# Mutating a minibinder against a Marinomonas GCN5-related N-acetyltransferase

The target was a GCN5-related N-acetyltransferase from Marinomonas, modelled with this sequence: MSLSYGGEIRLAVLDDAPAILDIFQHCDLFASTGHRQDHIGLIDVMDWLESVTDNHPMLVLEEQGKVIAWCSVEPFYGLPAFDSACEVSVYVSPNWQGKGVGTQLFQYLETNQIEFGFTHLVAYIYASNLESQGFFKRQGFDQWGLLPNIAQNEQIKEDVFILGREF

The starting binder was an 80-residue miniprotein: HRYGGKFTLEDIEQIVEDVLDLYEGRLEGLRNAAARRAYISAFLVPYAIQLAEQGATEAEIREELKEVVEWFLERKERAQ

Modelled complex:
Amino acid sequence: MSLSYGGEIRLAVLDDAPAILDIFQHCDLFASTGHRQDHIGLIDVMDWLESVTDNHPMLVLEEQGKVIAWCSVEPFYGLPAFDSACEVSVYVSPNWQGKGVGTQLFQYLETNQIEFGFTHLVAYIYASNLESQGFFKRQGFDQWGLLPNIAQNEQIKEDVFILGREF
Amino acid sequence: HRYGGKFTLEDIEQIVEDVLDLYEGRLEGLRNAAARRAYISAFLVPYAIQLAEQGATEAEIREELKEVVEWFLERKERAQ
């Protein structure tokens, strides 16, 4: 494939749920370990999509009609003092990683920052996920914290870095 | 063609139909019941194909599809 990338970014809709789940399952460290009943399933993604608001969107990036990446913007914490801070996640299908797709999604968030209403973004990144750490650092994120062994199942435990950016 | 080396499209469509039949009484109680069932069926087929390609057994596929049908039923018809 020699495609110059020019995909389309749009708000996610309920019909995107299977594609969003598939990308998540191929990217997340915990999606294939532990007990199956503990994994994120389609109904969880459908719940996420139902929770979307104007200030907390989910976006997909399509290439030739296929969803190849998605991102979400979620409330950071449940108190009014934190209303301008959001958690951000970016997932890119493995076959499309390293091709600027995640950067294009993030640039869409930057361009629309005022419309979405965030002043701070925070990403929770597994310590073993060096590619995501590098990605967010290239987007101007810095390490703001470390949560030791906070992500776990019966097979594995992971430290989580808190990466953040003030706009 | 066989998804995951096991299921033809006809097999997948039958699994979806079987699962929806388990909920026939509740589905018929929805506003615009025929259209709702058709939408849910169209939603389930691509997901069942995805599960099959990931190596799911028929029993696993059926269990996953039941959860999705329950999700639609629990949300009830939203007129919003």

The site lay on two helical stretches of the target, Leu14 to Gln25 and Leu42 to Glu50. It combined a hydrophobic patch (Leu14, Pro18, Leu42, Ile43 and Met46) with several acidic residues (Asp15, Asp22, Asp47 and Glu50). The starting binder covered the patch with Phe43 and Tyr47 from its second helix and Val68, Trp71 and Phe72 from its third, while its Tyr39, Gln50, Gln54 and Arg75 made polar contacts.

All structures and outcomes here were computed rather than measured, with changes in binding read from the score that a structure prediction model gave each interface. Each mutation was made on the best design so far, called the incumbent.

## 1. Pro46Lys

Pro46, in the binder's second helix, had no consistent contact with the target. Replacing it with lysine was predicted to strengthen binding greatly, and this design became the incumbent.

Lys46 hydrogen-bonded to the backbone of target Asp15 and lay against target Pro18. Nearby, binder Tyr39 settled against Asp15 and binder Phe43 reached Pro18. Binder Glu60 also gained a salt bridge to target Arg36, while binder Val68 lost touch with target Leu42. Proline lacks a backbone NH and tends to distort a helix, so its removal may have mattered alongside the new lysine contacts. This mutation could not separate the two effects.

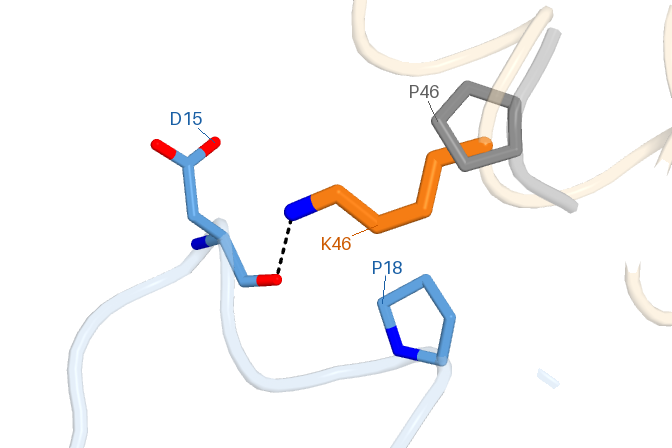
Pro46Lys beside target Asp15 and Pro18, with the old side chain in gray, the new one in orange and target residues in blue. These views use one predicted model apiece and draw its polar contacts as dashes; some don't hold up in repeat predictions, and the text doesn't count them.

## 2. Glu24Pro

Binder Glu24 sat in the first helix, away from the target. With proline there, the score hardly moved and the incumbent stayed. Pro24 made no lasting contact either, and any strain it put on the helix apparently did not reach the interface.

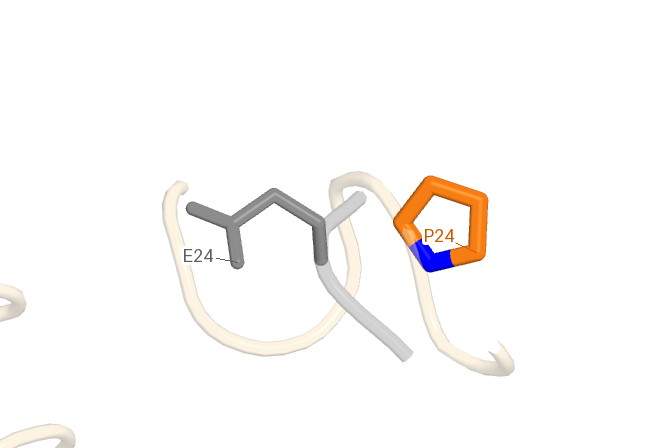
Glu24Pro, with no target residue near enough to draw.

## 3. Arg75Lys

In the incumbent, Arg75 on the third helix rested against target Glu50 and formed a salt bridge with it. The lysine design came out about level and was not kept.

Lys75 paired with target Asp47 instead, and the bridge between binder Glu60 and target Arg36 disappeared. With two carboxylates in reach, either long cationic side chain could probably find a partner.

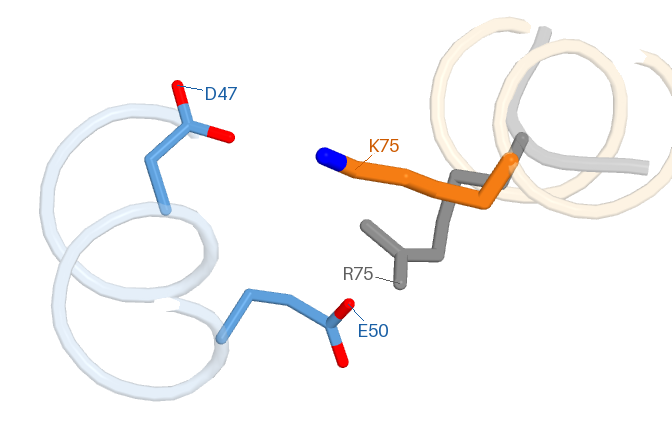
Arg75Lys with target Asp47 and Glu50.

## 4. Val68Tyr

Val68, on the binder's third helix, touched target Met46 in the hydrophobic patch. Tyrosine in its place was far inferior by the score, so valine was retained.

The binder could not be placed on the target with confidence, which left no reliable contacts to interpret. One plausible explanation is that a large phenol ring did not fit a space suited to a small branched side chain.

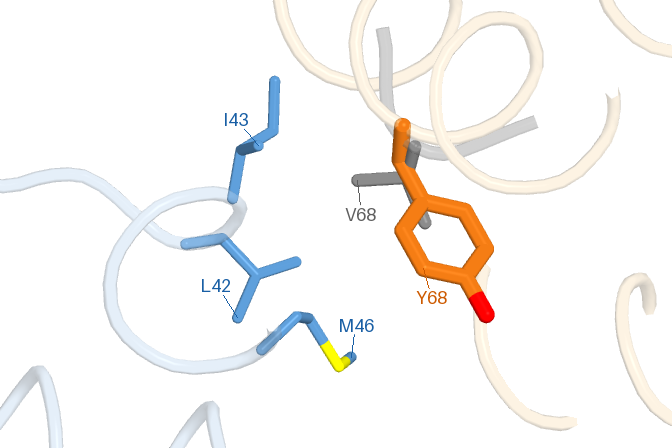
Val68Tyr with target Leu42, Ile43 and Met46.

## 5. Tyr47Trp

Binder Tyr47, in the second helix, lay across target Pro18, Leu21 and Leu42. The tryptophan design was superior by the score and became the incumbent, now carrying Pro46Lys + Tyr47Trp.

Trp47 met the same three residues, while binder Gln50 lost its packing against target Asp22. Since no new partner appeared, the gain may have come from the broader indole ring covering the same nonpolar surface more fully.

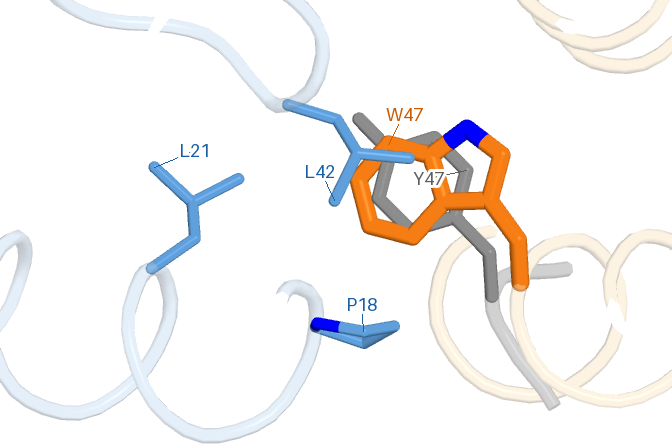
Tyr47Trp with target Pro18, Leu21 and Leu42.

## 6. Glu67Gln

Glu67, on the binder's third helix, leaned on target Ile43. Swapping it for glutamine left predicted binding essentially unchanged, and the incumbent stood.

Gln67 only grazed Ile43, and binder Trp47 lost its contact with target Pro18. Removing a negative charge near an acidic site might be expected to help, but no net benefit showed here.

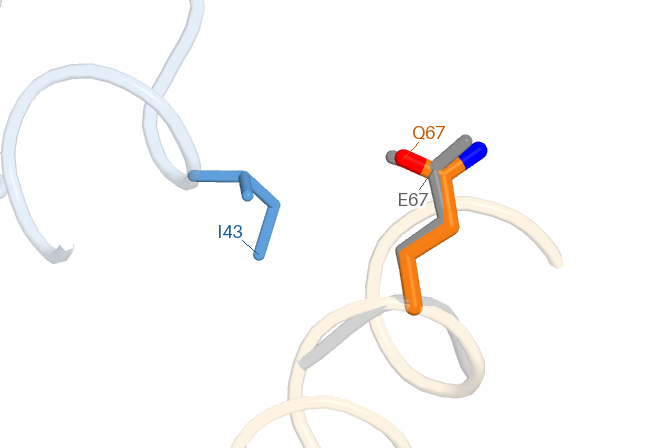
Glu67Gln with target Ile43.

## 7. Val68Phe

Binder Val68, still in contact with target Met46, was changed to phenylalanine. The mutation was predicted to weaken binding sharply and was dropped.

Phe68 kept the Met46 contact, but binder Phe43 and Phe72 both came away from target Leu14, and binder Lys46 lost its hydrogen bond to the target Asp15 backbone. The ring probably acted as a wedge, lifting its neighbours off the patch. Both aromatics tried here fared badly, which pointed to bulk as the problem more than to tyrosine's hydroxyl.

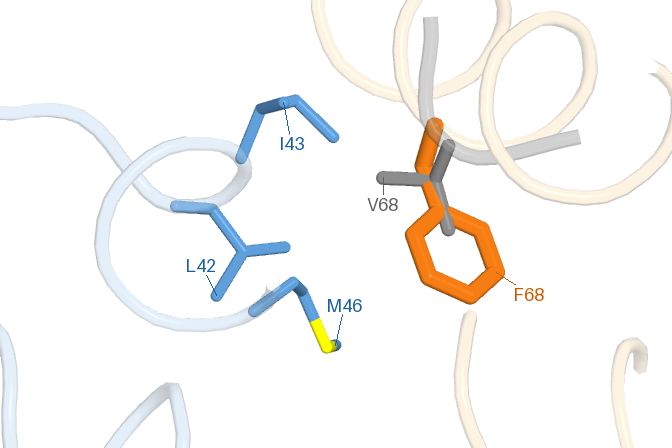
Val68Phe with target Leu42, Ile43 and Met46.

## 8. Glu24Ala

This design trimmed binder Glu24, which had no regular target partner, to alanine. It was neither superior nor inferior by the score and was set aside. Ala24 also stayed clear of the target. Binder Glu67 lost its contact with target Ile43, at no evident cost.

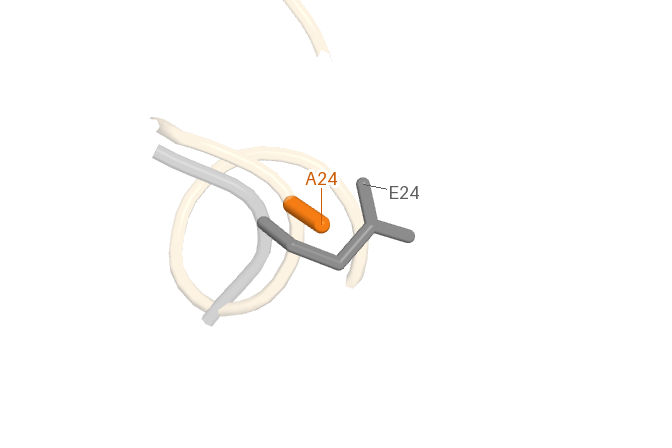
Glu24Ala, with no target residue within drawing distance.

## 9. Glu67Asp

Binder Glu67, lying against target Ile43, was shortened to aspartate. Predicted binding held steady, and the incumbent remained. Asp67 still reached Ile43 with one methylene fewer, suggesting that this contact did not depend on exact side-chain length.

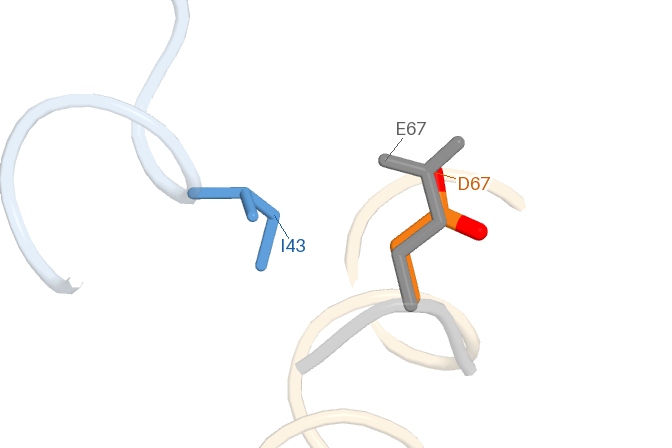
Glu67Asp with target Ile43.

## 10. Lys76Leu

Lys76, on the binder's third helix, made no persistent contact with the target. Leucine there was predicted to strengthen binding, making Pro46Lys + Tyr47Trp + Lys76Leu the incumbent.

Leu76 had no steady target partner either, so the contacts did not explain the gain. Leucine favors helices and might have stabilized the segment carrying binder Trp71, Phe72 and Arg75, but that is conjecture.

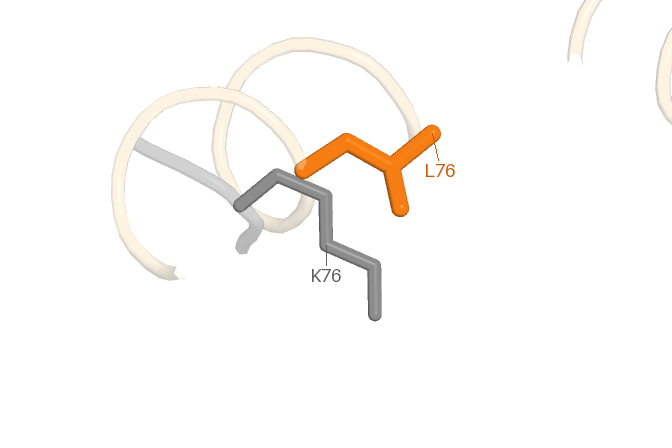
Lys76Leu, with no target residue close enough to appear.

## 11. Tyr39Arg

Tyr39, in the binder's second helix, sat against target Asp15 and hydrogen-bonded to it. Arginine scored about the same and was not carried forward.

Arg39 formed a salt bridge with Asp15. An ion pair near solvent competes with water, which may be why it offered no advantage over the tyrosine contact.

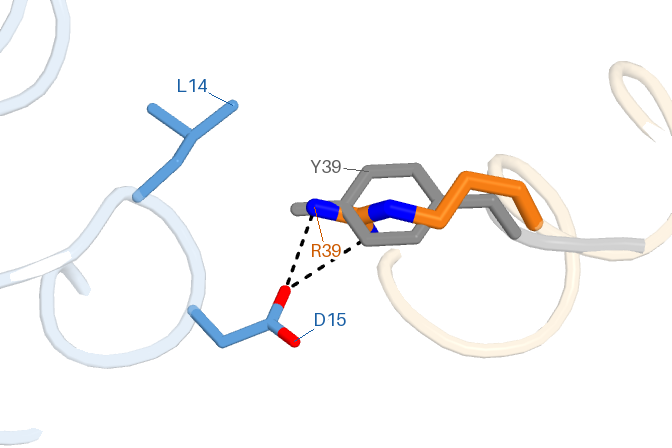
Tyr39Arg with target Leu14 and Asp15.

## 12. Glu67Gln

Glutamine again replaced binder Glu67, the neighbour of target Ile43, this time with Leu76 present. The score showed no real difference, and glutamate stayed. Gln67 kept the Ile43 contact in this model. Together with the earlier glutamine and aspartate designs, this suggested that the position tolerated small changes in charge or length.

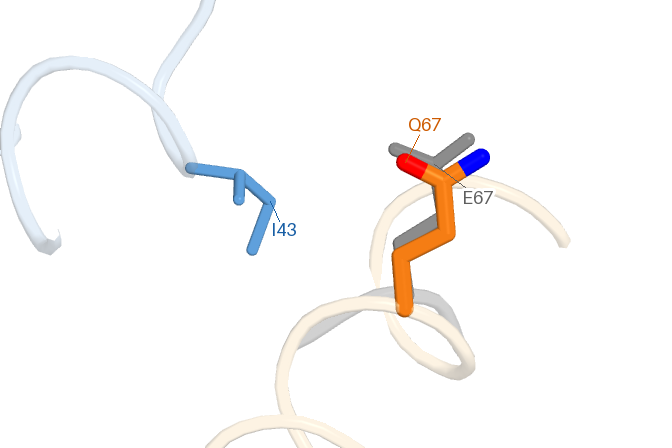
Glu67Gln beside target Ile43.

## 13. Glu24Ala

Binder Glu24, still out of contact with the target, was changed to alanine in the Leu76 background. The design roughly tied with the incumbent and did not replace it.

Ala24 remained off the interface. Binder Lys46 gained a salt bridge to target Asp15, while binder Tyr39 lost its packing against that residue. Such distant shifts may simply have been variation between predictions.

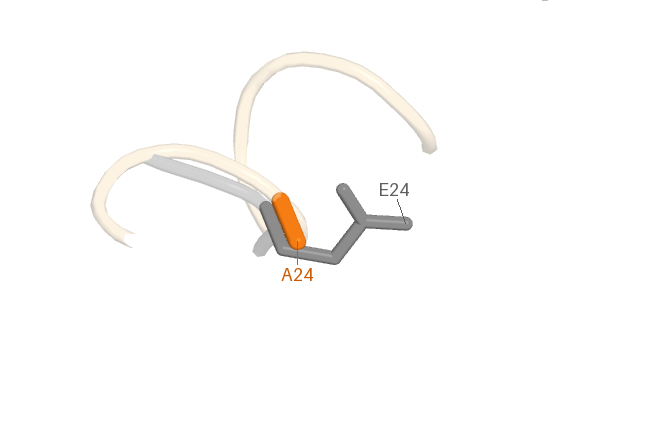
Glu24Ala, with no target residue near enough to show.

## 14. Arg75Ser

In this incumbent, binder Arg75 formed salt bridges with both target Asp47 and Glu50 and lay along the latter. By the score, the serine design was far inferior, and it was discarded.

Ser75 managed a hydrogen bond to Glu50, but both salt bridges were gone. Further away, binder Lys46 left target Pro18, binder Gln54 lost its hydrogen bond to target Gln25, and binder Glu67 left target Ile43. Since lysine had been tolerated earlier, the position probably needed positive charge, reach or both, and serine supplied neither.

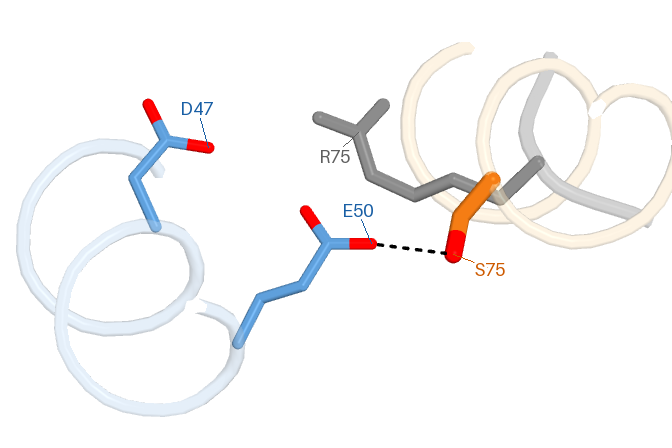
Arg75Ser with target Asp47 and Glu50.

## 15. Tyr39Met

Methionine replaced binder Tyr39, which touched and hydrogen-bonded to target Asp15. Little change in binding was predicted, so tyrosine was kept.

Met39 made no stable contact with the target. A hydrogen bond, a salt bridge and no contact had now all scored alike at this position, implying that it contributed little.

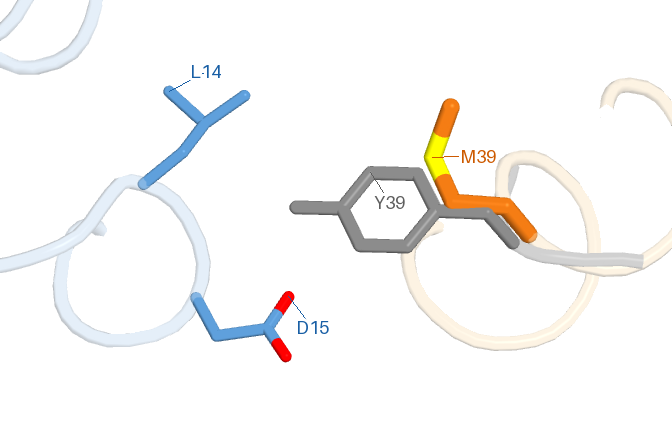
Tyr39Met with target Leu14 and Asp15.

## 16. Arg36Asn

The binder's own Arg36, in its second helix, had no sustained contact with the target. Mutating it to asparagine made no appreciable difference to the score, and the incumbent held. Asn36 found no partner either, and the lost charge was probably too far from the acidic site to matter.

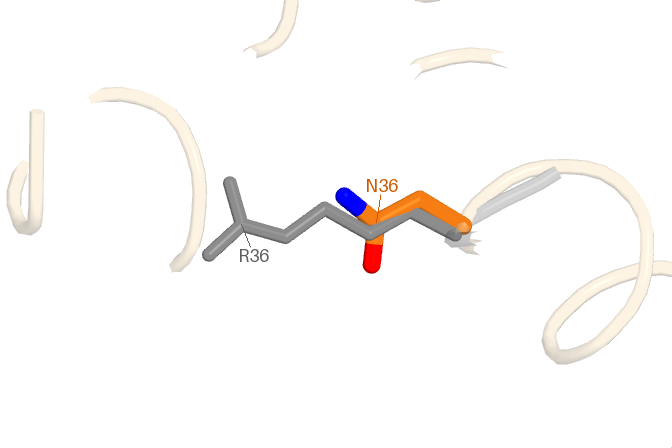
Arg36Asn on the binder, with no target residue close enough to draw.

## The best design and what the predictions favor

The best design was Pro46Lys + Tyr47Trp + Lys76Leu. It was far superior to the start by the score, and its interface was predicted with confidence.

Its sequence was: HRYGGKFTLEDIEQIVEDVLDLYEGRLEGLRNAAARRAYISAFLVKWAIQLAEQGATEAEIREELKEVVEWFLERLERAQ

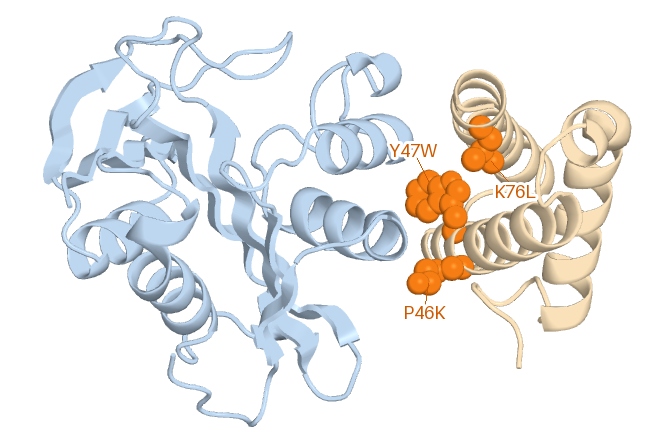
The whole final complex, with the target in pale blue, the binder in pale orange and the side chains that differ from the start as orange spheres.

Against this target, the predictions favor a closely fitted aromatic core. Binder Phe43, Trp71 and Phe72 converged on target Leu14 and Met46, although they were never mutated and their role is inferred from contacts alone. Extra bulk depended on location: tryptophan was preferred at binder position 47, over target Pro18, Leu21 and Leu42, whereas position 68 did best with its small valine.

Around that core, the predictions favor long cationic side chains at two binder positions: lysine over proline at 46, beside target Asp15 and Pro18, and arginine or lysine at 75, facing target Asp47 and Glu50. Binder Gln50 and Gln54, also untested, added hydrogen bonds to the target's Pro18 backbone and Gln25. Leucine was preferred at binder position 76 for reasons the contacts did not reveal, while positions 24, 36, 39 and 67 were indifferent to the substitutions tried. The choices to avoid in the binder, by these predictions, are proline at 46, an aromatic ring at 68 and a short, uncharged residue such as serine at 75.